Biochemist: The surface this nanobody covers, on a ComF family protein from Flammeovirga, is largely helix and loop, with exposed aromatic side chains beside a glutamate and an asparagine. Numbering is sequential along each chain, with no antibody scheme.

The target sequence is MLTLSKVFNSICYTIFPPTCLHCEELLRSGEEYLYFSCYAELPLNNGSWISPQQNNIRDRLDQEVNMATSLFFYTSDNIVQSLIHHLKYKDLPKIGAWMVDHFVFPCDSIYSKSIDLITSIPLHPKKQKQRGYNQLDKFCERLSKRWDVQYDPEVLIRKKHSTSQTKKSKIERLKSLEGVFEINASKRKNIQKKHILIIDDVITTGSTIKSVTYLLKEGGVNDVSILSMSVVF

The starting binder is QVQLQESGGGLVQAGGSLRLSCAASGSIFSYMIIGWYRQAPGKQREFVAISYFGHQFSAGSVKGRFTISRDNAKNTVYLQMNSLEPEDTAVYYCNVRLGINRYWGQGTQVTVSA

Structure prediction before any mutation:
Amino acid sequence: MLTLSKVFNSICYTIFPPTCLHCEELLRSGEEYLYFSCYAELPLNNGSWISPQQNNIRDRLDQEVNMATSLFFYTSDNIVQSLIHHLKYKDLPKIGAWMVDHFVFPCDSIYSKSIDLITSIPLHPKKQKQRGYNQLDKFCERLSKRWDVQYDPEVLIRKKHSTSQTKKSKIERLKSLEGVFEINASKRKNIQKKHILIIDDVITTGSTIKSVTYLLKEGGVNDVSILSMSVVF
Amino acid sequence: QVQLQESGGGLVQAGGSLRLSCAASGSIFSYMIIGWYRQAPGKQREFVAISYFGHQFSAGSVKGRFTISRDNAKNTVYLQMNSLEPEDTAVYYCNVRLGINRYWGQGTQVTVSA
Repeated sequence: MLTLSKVFNSICYTIFPPTCLHCEELLRSGEEYLYFSCYAELPLNNGSWISPQQNNIRDRLDQEVNMATSLFFYTSDNIVQSLIHHLKYKDLPKIGAWMVDHFVFPCDSIYSKSIDLITSIPLHPKKQKQRGYNQLDKFCERLSKRWDVQYDPEVLIRKKHSTSQTKKSKIERLKSLEGVFEINASKRKNIQKKHILIIDDVITTGSTIKSVTYLLKEGGVNDVSILSMSVVF
Repeated sequence: QVQLQESGGGLVQAGGSLRLSCAASGSIFSYMIIGWYRQAPGKQREFVAISYFGHQFSAGSVKGRFTISRDNAKNTVYLQMNSLEPEDTAVYYCNVRLGINRYWGQGTQVTVSA
């Protein structure tokens, strides 16, 4: 006997069939987000999984992190750009959990027994309002469940500005790039002597990760590692 | 460098089966992303199947008929092809991805007669 839900879904697929986020081909049963050819051609950064302590990501970070890995290479107009764009701007936060389910298992032996705490780069409050979610949350929540490691998105917060923005000097505004983040005071005790894994969506120059790594180490963290969805190649 | 050797091609009648093998050199075989592609005369090369860290995925055109599998002890990936059709006739290539590098085998001919 057909259920009303199955009849409704069949009608919806006829009128509004799901398509690949990259090539726009119609998706078949069992395909999520990507058509099979796009899925097969995902630019996986499996080299970083083989050598998490000796790779180009860690070099870009001036060897300041313990281990550095990414799932994908990011380039202009590639499949990964399409995934990240939809994650950020098209109300598809579940792409993050899908990435964990499909691509993170090579990192299990790297991180599951060595990481004490997972945290993410905090989203600017304006972007949080615009999107209605932090694009990293579903990814981090699924990692936390997978590895049985605490996820705390509030370890890092964006610095509050001075009591008046109109009094901030031009020099202070130029310096604020390195002073964008601070450790949440309520979390300082919990991070002491821990190995923290930072999650980010795209590593470009690595300047954000270096800044945050410095803060965490000055705050008493023992080790910092990074897992990103992608790295610009 | 990674070297690839495909084998197991040949002539088979429609409805029949073949198993292709791809032997890959290298001590880090379990980290390799290994796939099968095919190219029929006058056509562009197309994806067939991929083996990726406990995942197996096949193109829609061969789903349910072709199965990829991996034997890490023998450094070998297999493509089991069942219910073969004349349109499956092509040169089949093994492809390995490791980091940014891609490696291709020489190919093995599969011919399916009506």

Structural biologist: Every structure and effect here is a prediction, with no binding measurements behind it.

Biochemist: In the binder, Phe57 rests on target Phe36 and Tyr39, Arg97 hydrogen-bonds to target Ala40, Leu42 and Asn46, and Arg102 forms a salt bridge with target Glu41. With Phe57 to Ser, Arg97 to Lys and Arg102 to Phe, would predicted binding suffer?

Structural biologist: Yes, severely. The variant has no reliable bound arrangement. Removing an aromatic contact and a salt bridge together may be too costly, but no single mutation can be blamed.

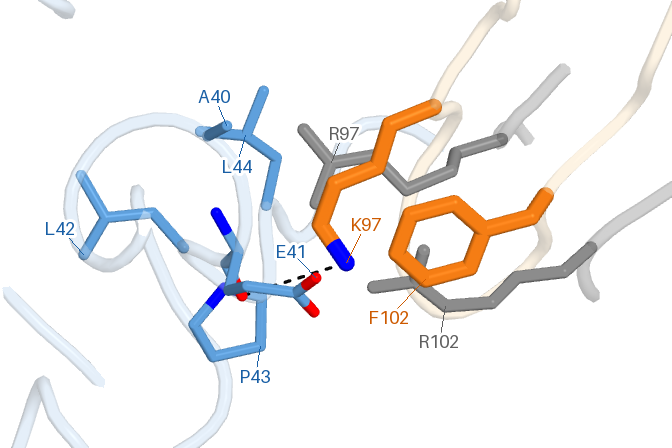
Binder Arg97 to Lys and Arg102 to Phe near target Ala40, Glu41 and Leu42, with old side chains gray, new ones orange and target residues blue. Throughout, dashed lines are the polar contacts of just the one model drawn; the text goes by what most predictions agree on, which may be fewer bonds.

Biochemist: Binder Ile33 touches target Leu44 and Asn46, while Tyr52 lies against target Leu44, Trp49, Phe103 and Phe105 and hydrogen-bonds to the Phe103 backbone. Are Ile33 to Val and Tyr52 to Phe together predicted to be enhancing, neutral or detrimental?

Structural biologist: Neutral. Val33 keeps Leu44, and Phe52 meets target Tyr39 and Phe103. The hydroxyl's hydrogen bond seems dispensable here. The starting design remains the current lead.

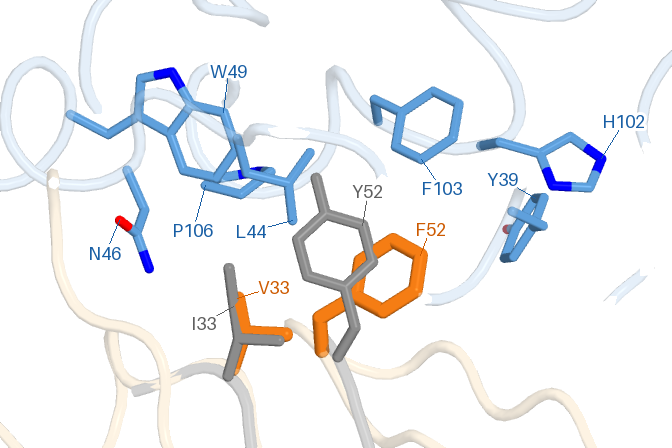
Binder Tyr52 to Phe and Ile33 to Val near target Tyr39, Leu44 and Phe103.

Biochemist: Take binder Arg97 to Lys alone, where arginine bonds to the target's Ala40 and Leu42 backbone. Is the modelled binding tighter or looser?

Structural biologist: Tighter, so this becomes the current lead. Lys97 gives up those bonds to lie against target Glu41 and form a salt bridge. Its slimmer tip may fit better beside the carboxylate, though contacts also shift elsewhere.

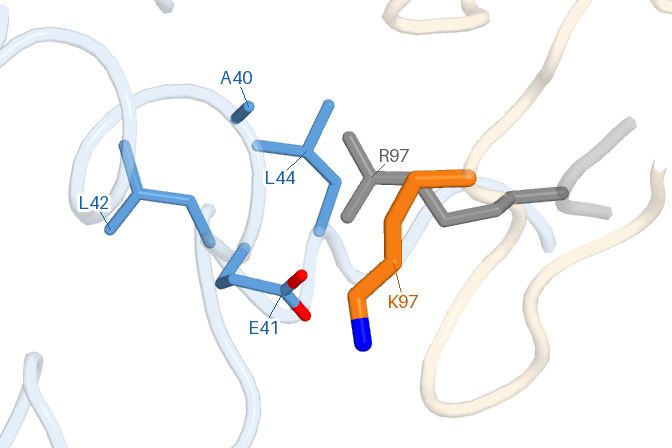
Binder Arg97 to Lys near target Ala40, Glu41 and Leu42.

Biochemist: Binder Gly54 has no lasting contact, and Ile100 touches target Phe233. Are Gly54 to Glu and Ile100 to Leu a predicted help or hindrance?

Structural biologist: A help, and both join the current lead. Leu100 reaches target Pro43 and Phe73 as well as Phe233, while Glu54 finds no stable partner. Branching farther from the backbone may suit this hydrophobic patch, but the mutations are not separated.

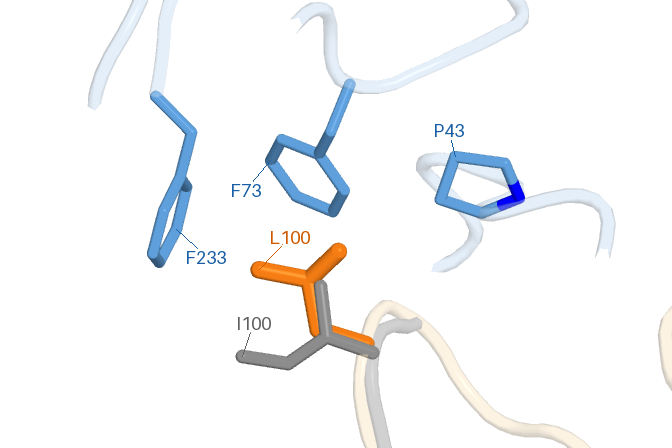
Binder Ile100 to Leu near target Pro43, Phe73 and Phe233.

Biochemist: Binder Phe53 sits on target Phe105, and Ser58 has no regular partner. Do Phe53 to Leu and Ser58 to Tyr favour or disfavour the modelled complex?

Structural biologist: Neither, so the current lead stands. Leu53 still covers Phe105, suggesting that an aliphatic group can serve. Tyr58 bonds to target Arg28 through its backbone, which needs no ring.

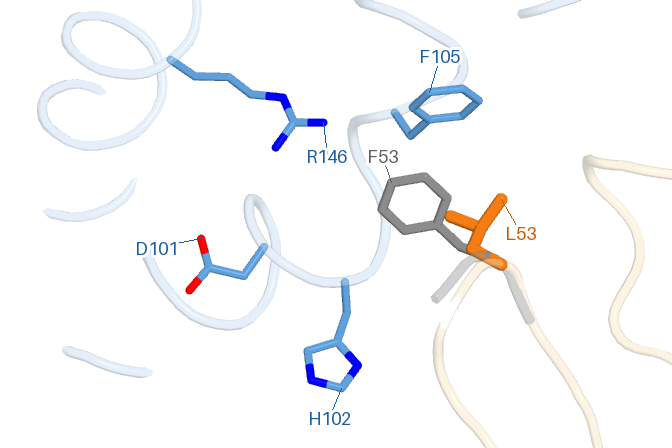
Binder Phe53 to Leu near target His102 and Phe105.

Biochemist: Binder Ile28 contacts target Ile50, and Ser30 grazes target Phe105. Are Ile28 to Asn and Ser30 to Glu favourable or unfavourable for predicted binding?

Structural biologist: They look neutral, and neither is kept. Both new residues retain the same neighbours, so these positions probably lie at a rim that tolerates polar groups.

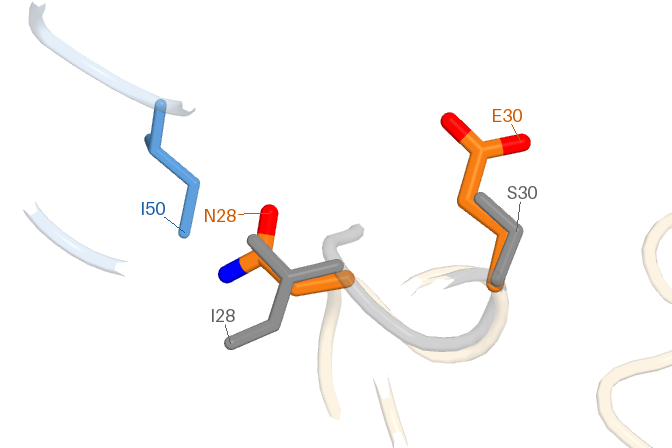
Binder Ile28 to Asn and Ser30 to Glu near target Ile50.

Biochemist: Binder Tyr52 now nestles among target Tyr39, Leu44, Phe103 and Phe105. Would Tyr52 to Arg hurt predicted binding?

Structural biologist: Yes, it would. Arg52 bonds to the target's His102 backbone but loses Leu44, and binder Tyr31 loses its bond to target Asn46. A charge probably fits poorly among these hydrophobic groups.

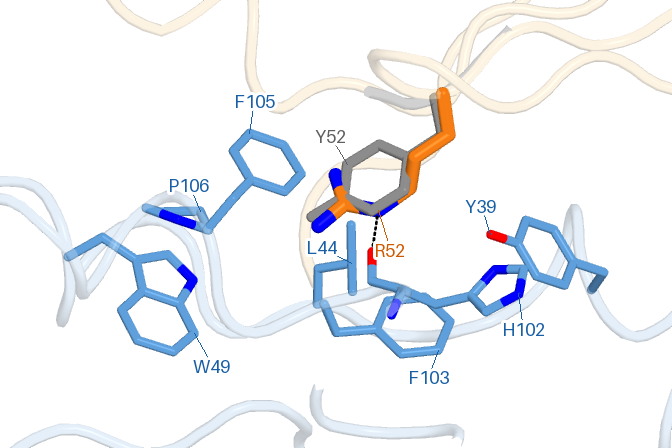
Binder Tyr52 to Arg near target Tyr39, Leu44, His102, Phe103 and Phe105.

Biochemist: Binder Phe57 lies against target Glu31, Phe36 and Tyr39. How would you classify the predicted effect of Phe57 to Tyr?

Structural biologist: Neutral, so phenylalanine stays. The ring keeps all those neighbours, and the hydroxyl apparently adds nothing useful.

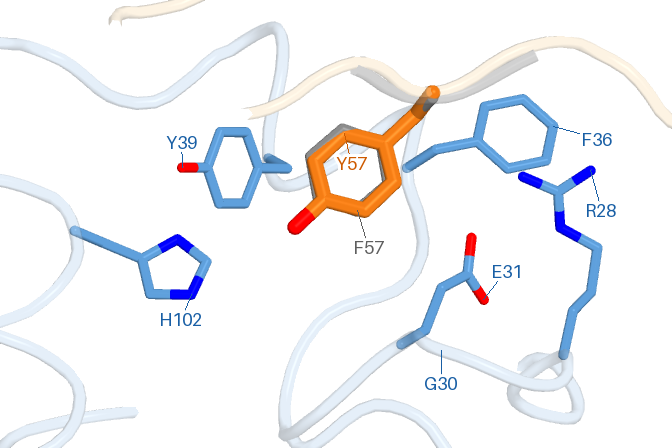
Binder Phe57 to Tyr near target Glu31, Phe36 and Tyr39.

Biochemist: The binder's own Ile50 touches target Tyr39 and Ala40. Should Ile50 to Leu bind more tightly or more loosely than the current lead?

Structural biologist: Neither; predicted affinity is about the same, and isoleucine stays. Leucine covers the same residues, so exact branching seems unimportant here.

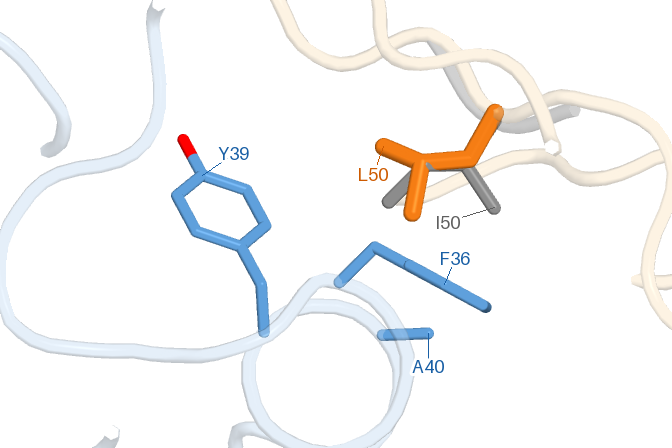
Binder Ile50 to Leu near target Tyr39 and Ala40.

Biochemist: Binder Gly99 hydrogen-bonds through its backbone to target Asn46. What is your verdict on Gly99 to Ile?

Structural biologist: A large hindrance to predicted binding. Ile99 touches target Gly47 and Phe73, but the bond to Asn46 disappears, as do binder Tyr31's bond to it and Lys97's salt bridge. The loop may need glycine's small size or backbone freedom.

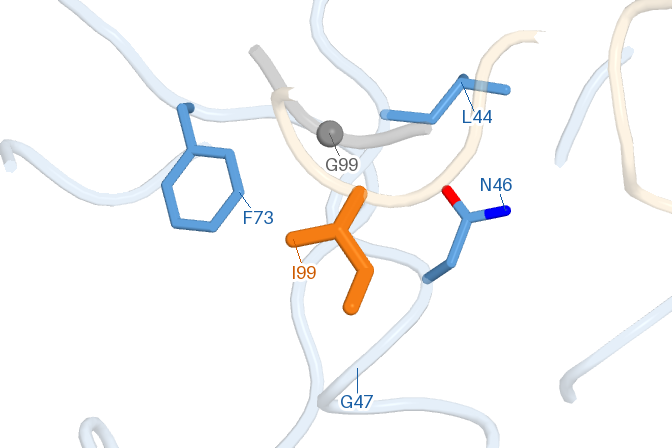
Binder Gly99 to Ile near target Asn46, Gly47 and Phe73.

Biochemist: Binder Ile33 now rests on target Ala40 and Leu44. Is the modelled complex favoured or disfavoured by Ile33 to Pro?

Structural biologist: Disfavoured. Pro33 keeps only Leu44, and binder Tyr31 loses its bond to target Asn46. Proline may distort the neighbouring backbone, despite some new contacts elsewhere.

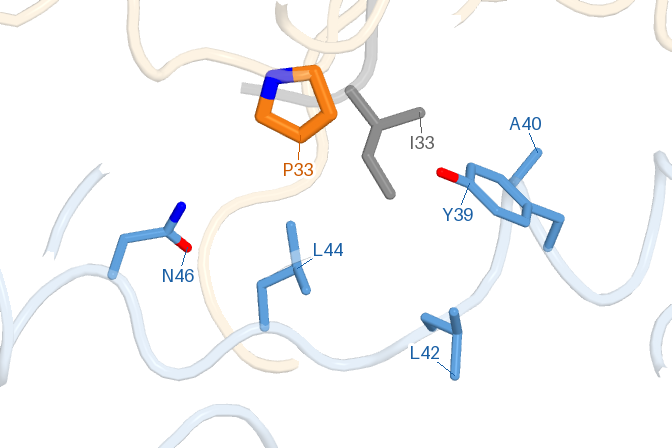
Binder Ile33 to Pro near target Ala40, Leu44 and Asn46.

Biochemist: Binder Tyr52 sits in the target's aromatic cluster, and Gly99 bonds to target Asn46. Are Tyr52 to Phe and Gly99 to Lys predicted to be favourable or unfavourable?

Structural biologist: Strongly unfavourable. Yet Phe52 keeps its neighbours and adds target Trp49, and Lys99 retains the backbone bond, so the contacts don't explain it. I suspect the loss of glycine, since Phe52 appears in an earlier neutral variant.

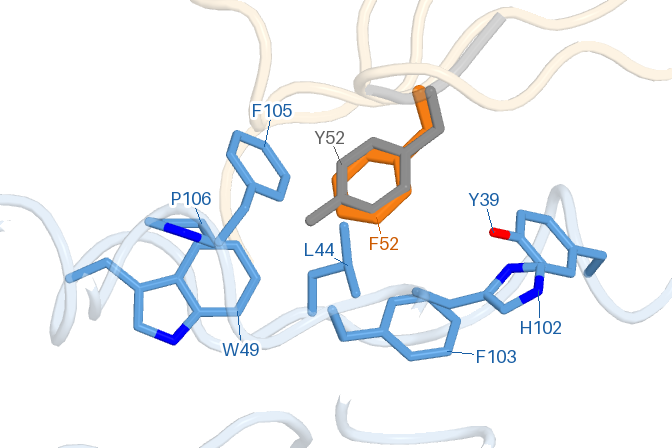
Binder Tyr52 to Phe near target Leu44, Trp49, Phe103 and Phe105.

Biochemist: Binder Ser30 skims target Phe105, Phe53 leans on it, and Lys97 pairs with target Glu41. Would Ser30 to Glu, Phe53 to Leu and Lys97 to Arg weaken predicted binding?

Structural biologist: Yes. Glu30 and Leu53 keep their contacts, and Arg97 retains the salt bridge while adding target Pro43 and the Glu41 backbone. Binder Tyr52 loses Phe105. Arginine is the likeliest cause, given lysine's earlier advantage, which would mean that fit matters beyond charge.

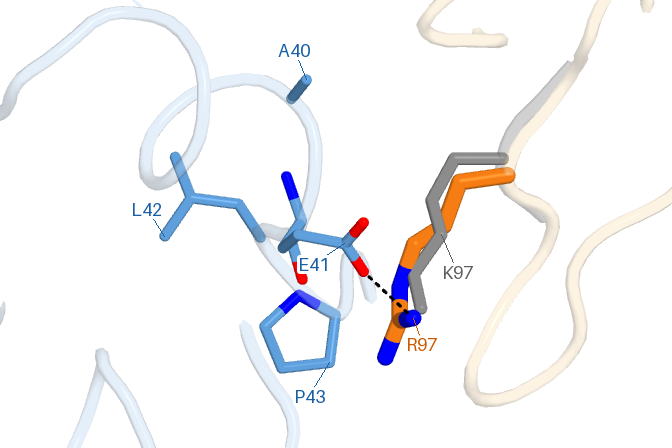
Binder Lys97 to Arg near target Glu41 and Pro43.

Biochemist: With binder Ile28 on target Ile50 and Gly99 bonded to target Asn46, how do you class Ile28 to Leu plus Gly99 to Ile?

Structural biologist: Highly detrimental to predicted affinity. Leu28 keeps its contact, while Ile99 trades the Asn46 bond for target Phe73. Gly99 to Ile is similarly damaging alone, so it probably accounts for this.

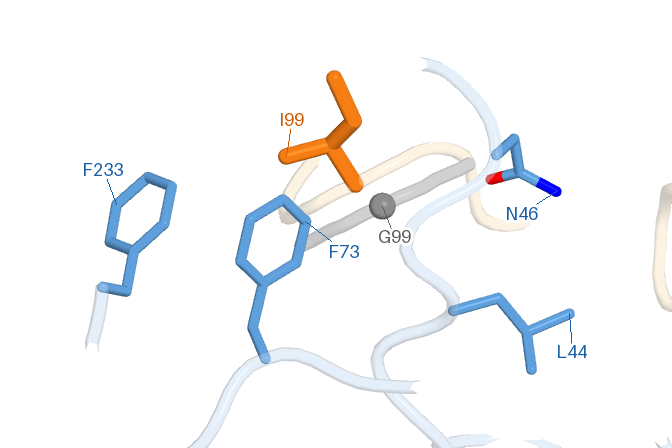
Binder Gly99 to Ile near target Asn46 and Phe73.

Biochemist: Binder Tyr52 occupies the aromatic cluster, His55 touches target His102, and binder Arg102 engages target Ala40 and Glu41. Is modelled binding tighter or looser with Tyr52 to Val, His55 to Leu and Arg102 to Asn?

Structural biologist: Looser. Leu55 keeps its partner, but Val52 loses target Leu44 and Phe105, and Asn102 only brushes Glu41. Binder Phe53 picks up hydrophobic contacts, apparently too little to replace a ring and a salt bridge. Either loss could matter.

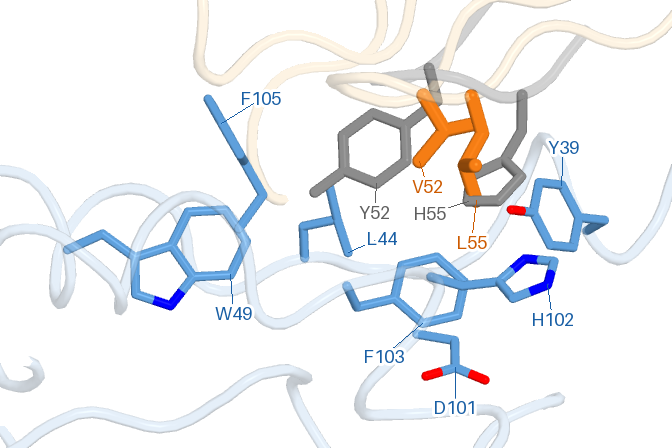
Binder Tyr52 to Val and His55 to Leu near target Tyr39, His102 and Phe103.

Biochemist: Binder Tyr31 bonds to target Asn46 and spans target Trp49, Ile50, Phe105 and Pro106. Binder Ile50 covers target Tyr39 and Ala40. Should Tyr31 to Val and Ile50 to Gln help or hinder?

Structural biologist: They hinder predicted binding. Val31 keeps only the backbone bond and target Ile50, and Gln50 scarcely reaches Ala40. Both give up hydrophobic coverage, a plausible shared cause.

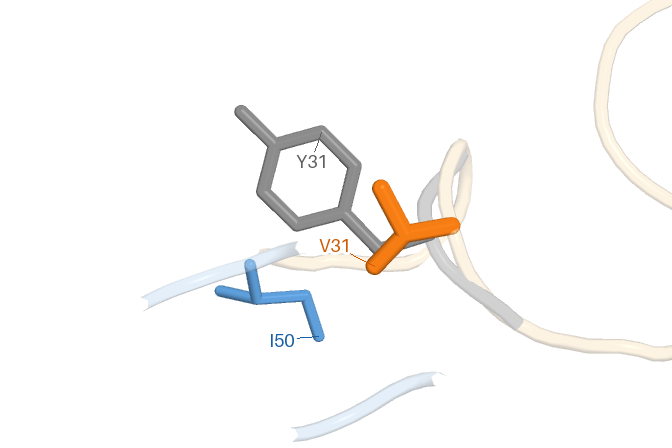
Binder Tyr31 to Val near target Ile50, with the old binder laid onto the new pose.

Biochemist: Binder Met32 and Ile34 make no persistent contact, and Leu98 touches target Asn46. Do Met32 to Leu, Ile34 to Ala and Leu98 to Tyr favour or disfavour the modelled complex?

Structural biologist: They favour it, and all enter the current lead. Tyr98 spans target Asn46 and Ile50, Leu32 grazes Asn46, and Ala34 stays out of contact. Lys97 loses its salt bridge but still lies against target Glu41, and Leu100 loses target Pro43. The broader ring may help, though the other mutations could reshape the loop.

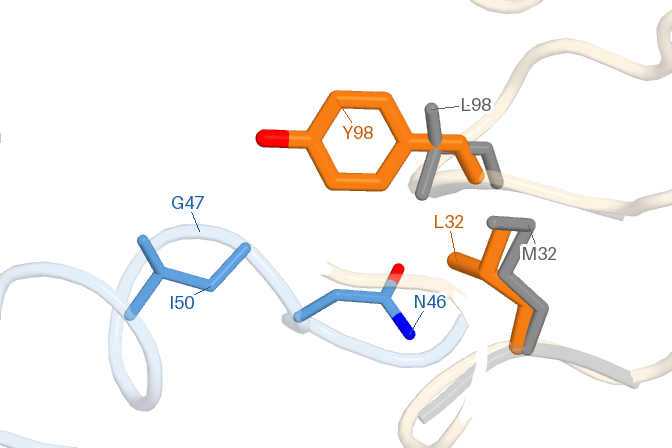
Binder Leu98 to Tyr and Met32 to Leu near target Asn46 and Ile50.

Biochemist: Which design comes out best overall?

Structural biologist: That one, with a confidently modelled interface and far better predicted binding than the start. It carries Met32 to Leu, Ile34 to Ala, Gly54 to Glu, Arg97 to Lys, Leu98 to Tyr and Ile100 to Leu.

Its sequence is QVQLQESGGGLVQAGGSLRLSCAASGSIFSYLIAGWYRQAPGKQREFVAISYFEHQFSAGSVKGRFTISRDNAKNTVYLQMNSLEPEDTAVYYCNVKYGLNRYWGQGTQVTVSA

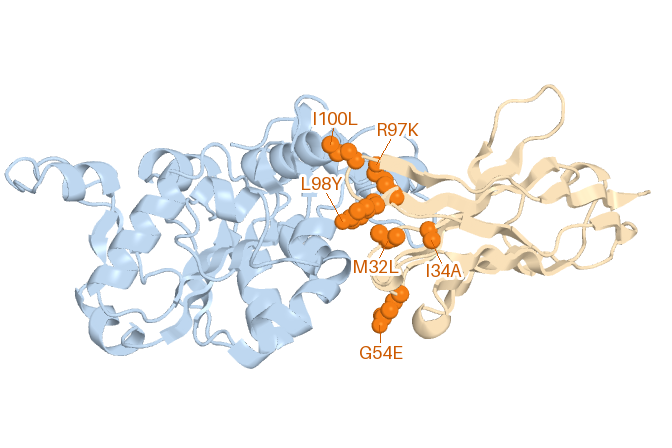
The final complex, target pale blue and binder pale orange, with side chains that differ from the start as orange spheres.

Biochemist: So what does this target want from a binder?

Structural biologist: The predictions favour rings at binder positions 31, 52 and 57, covering the target's aromatic patches around Trp49, Phe105 and Phe36, with aliphatic support at 33 and 50. Beside target Glu41 they prefer Lys97 to arginine, with Arg102 supplying a salt bridge. Target Asn46 takes backbone bonds from binder Tyr31 and Gly99. Tyr98 against target Ile50 and Leu100 against target Phe73 and Phe233 also look useful, though neither is isolated.

Above all, the predictions argue against replacing binder Gly99 with a bulky residue. They also disfavour arginine at 52, proline at 33, and variants that strip away several hydrophobic or charged contacts at once.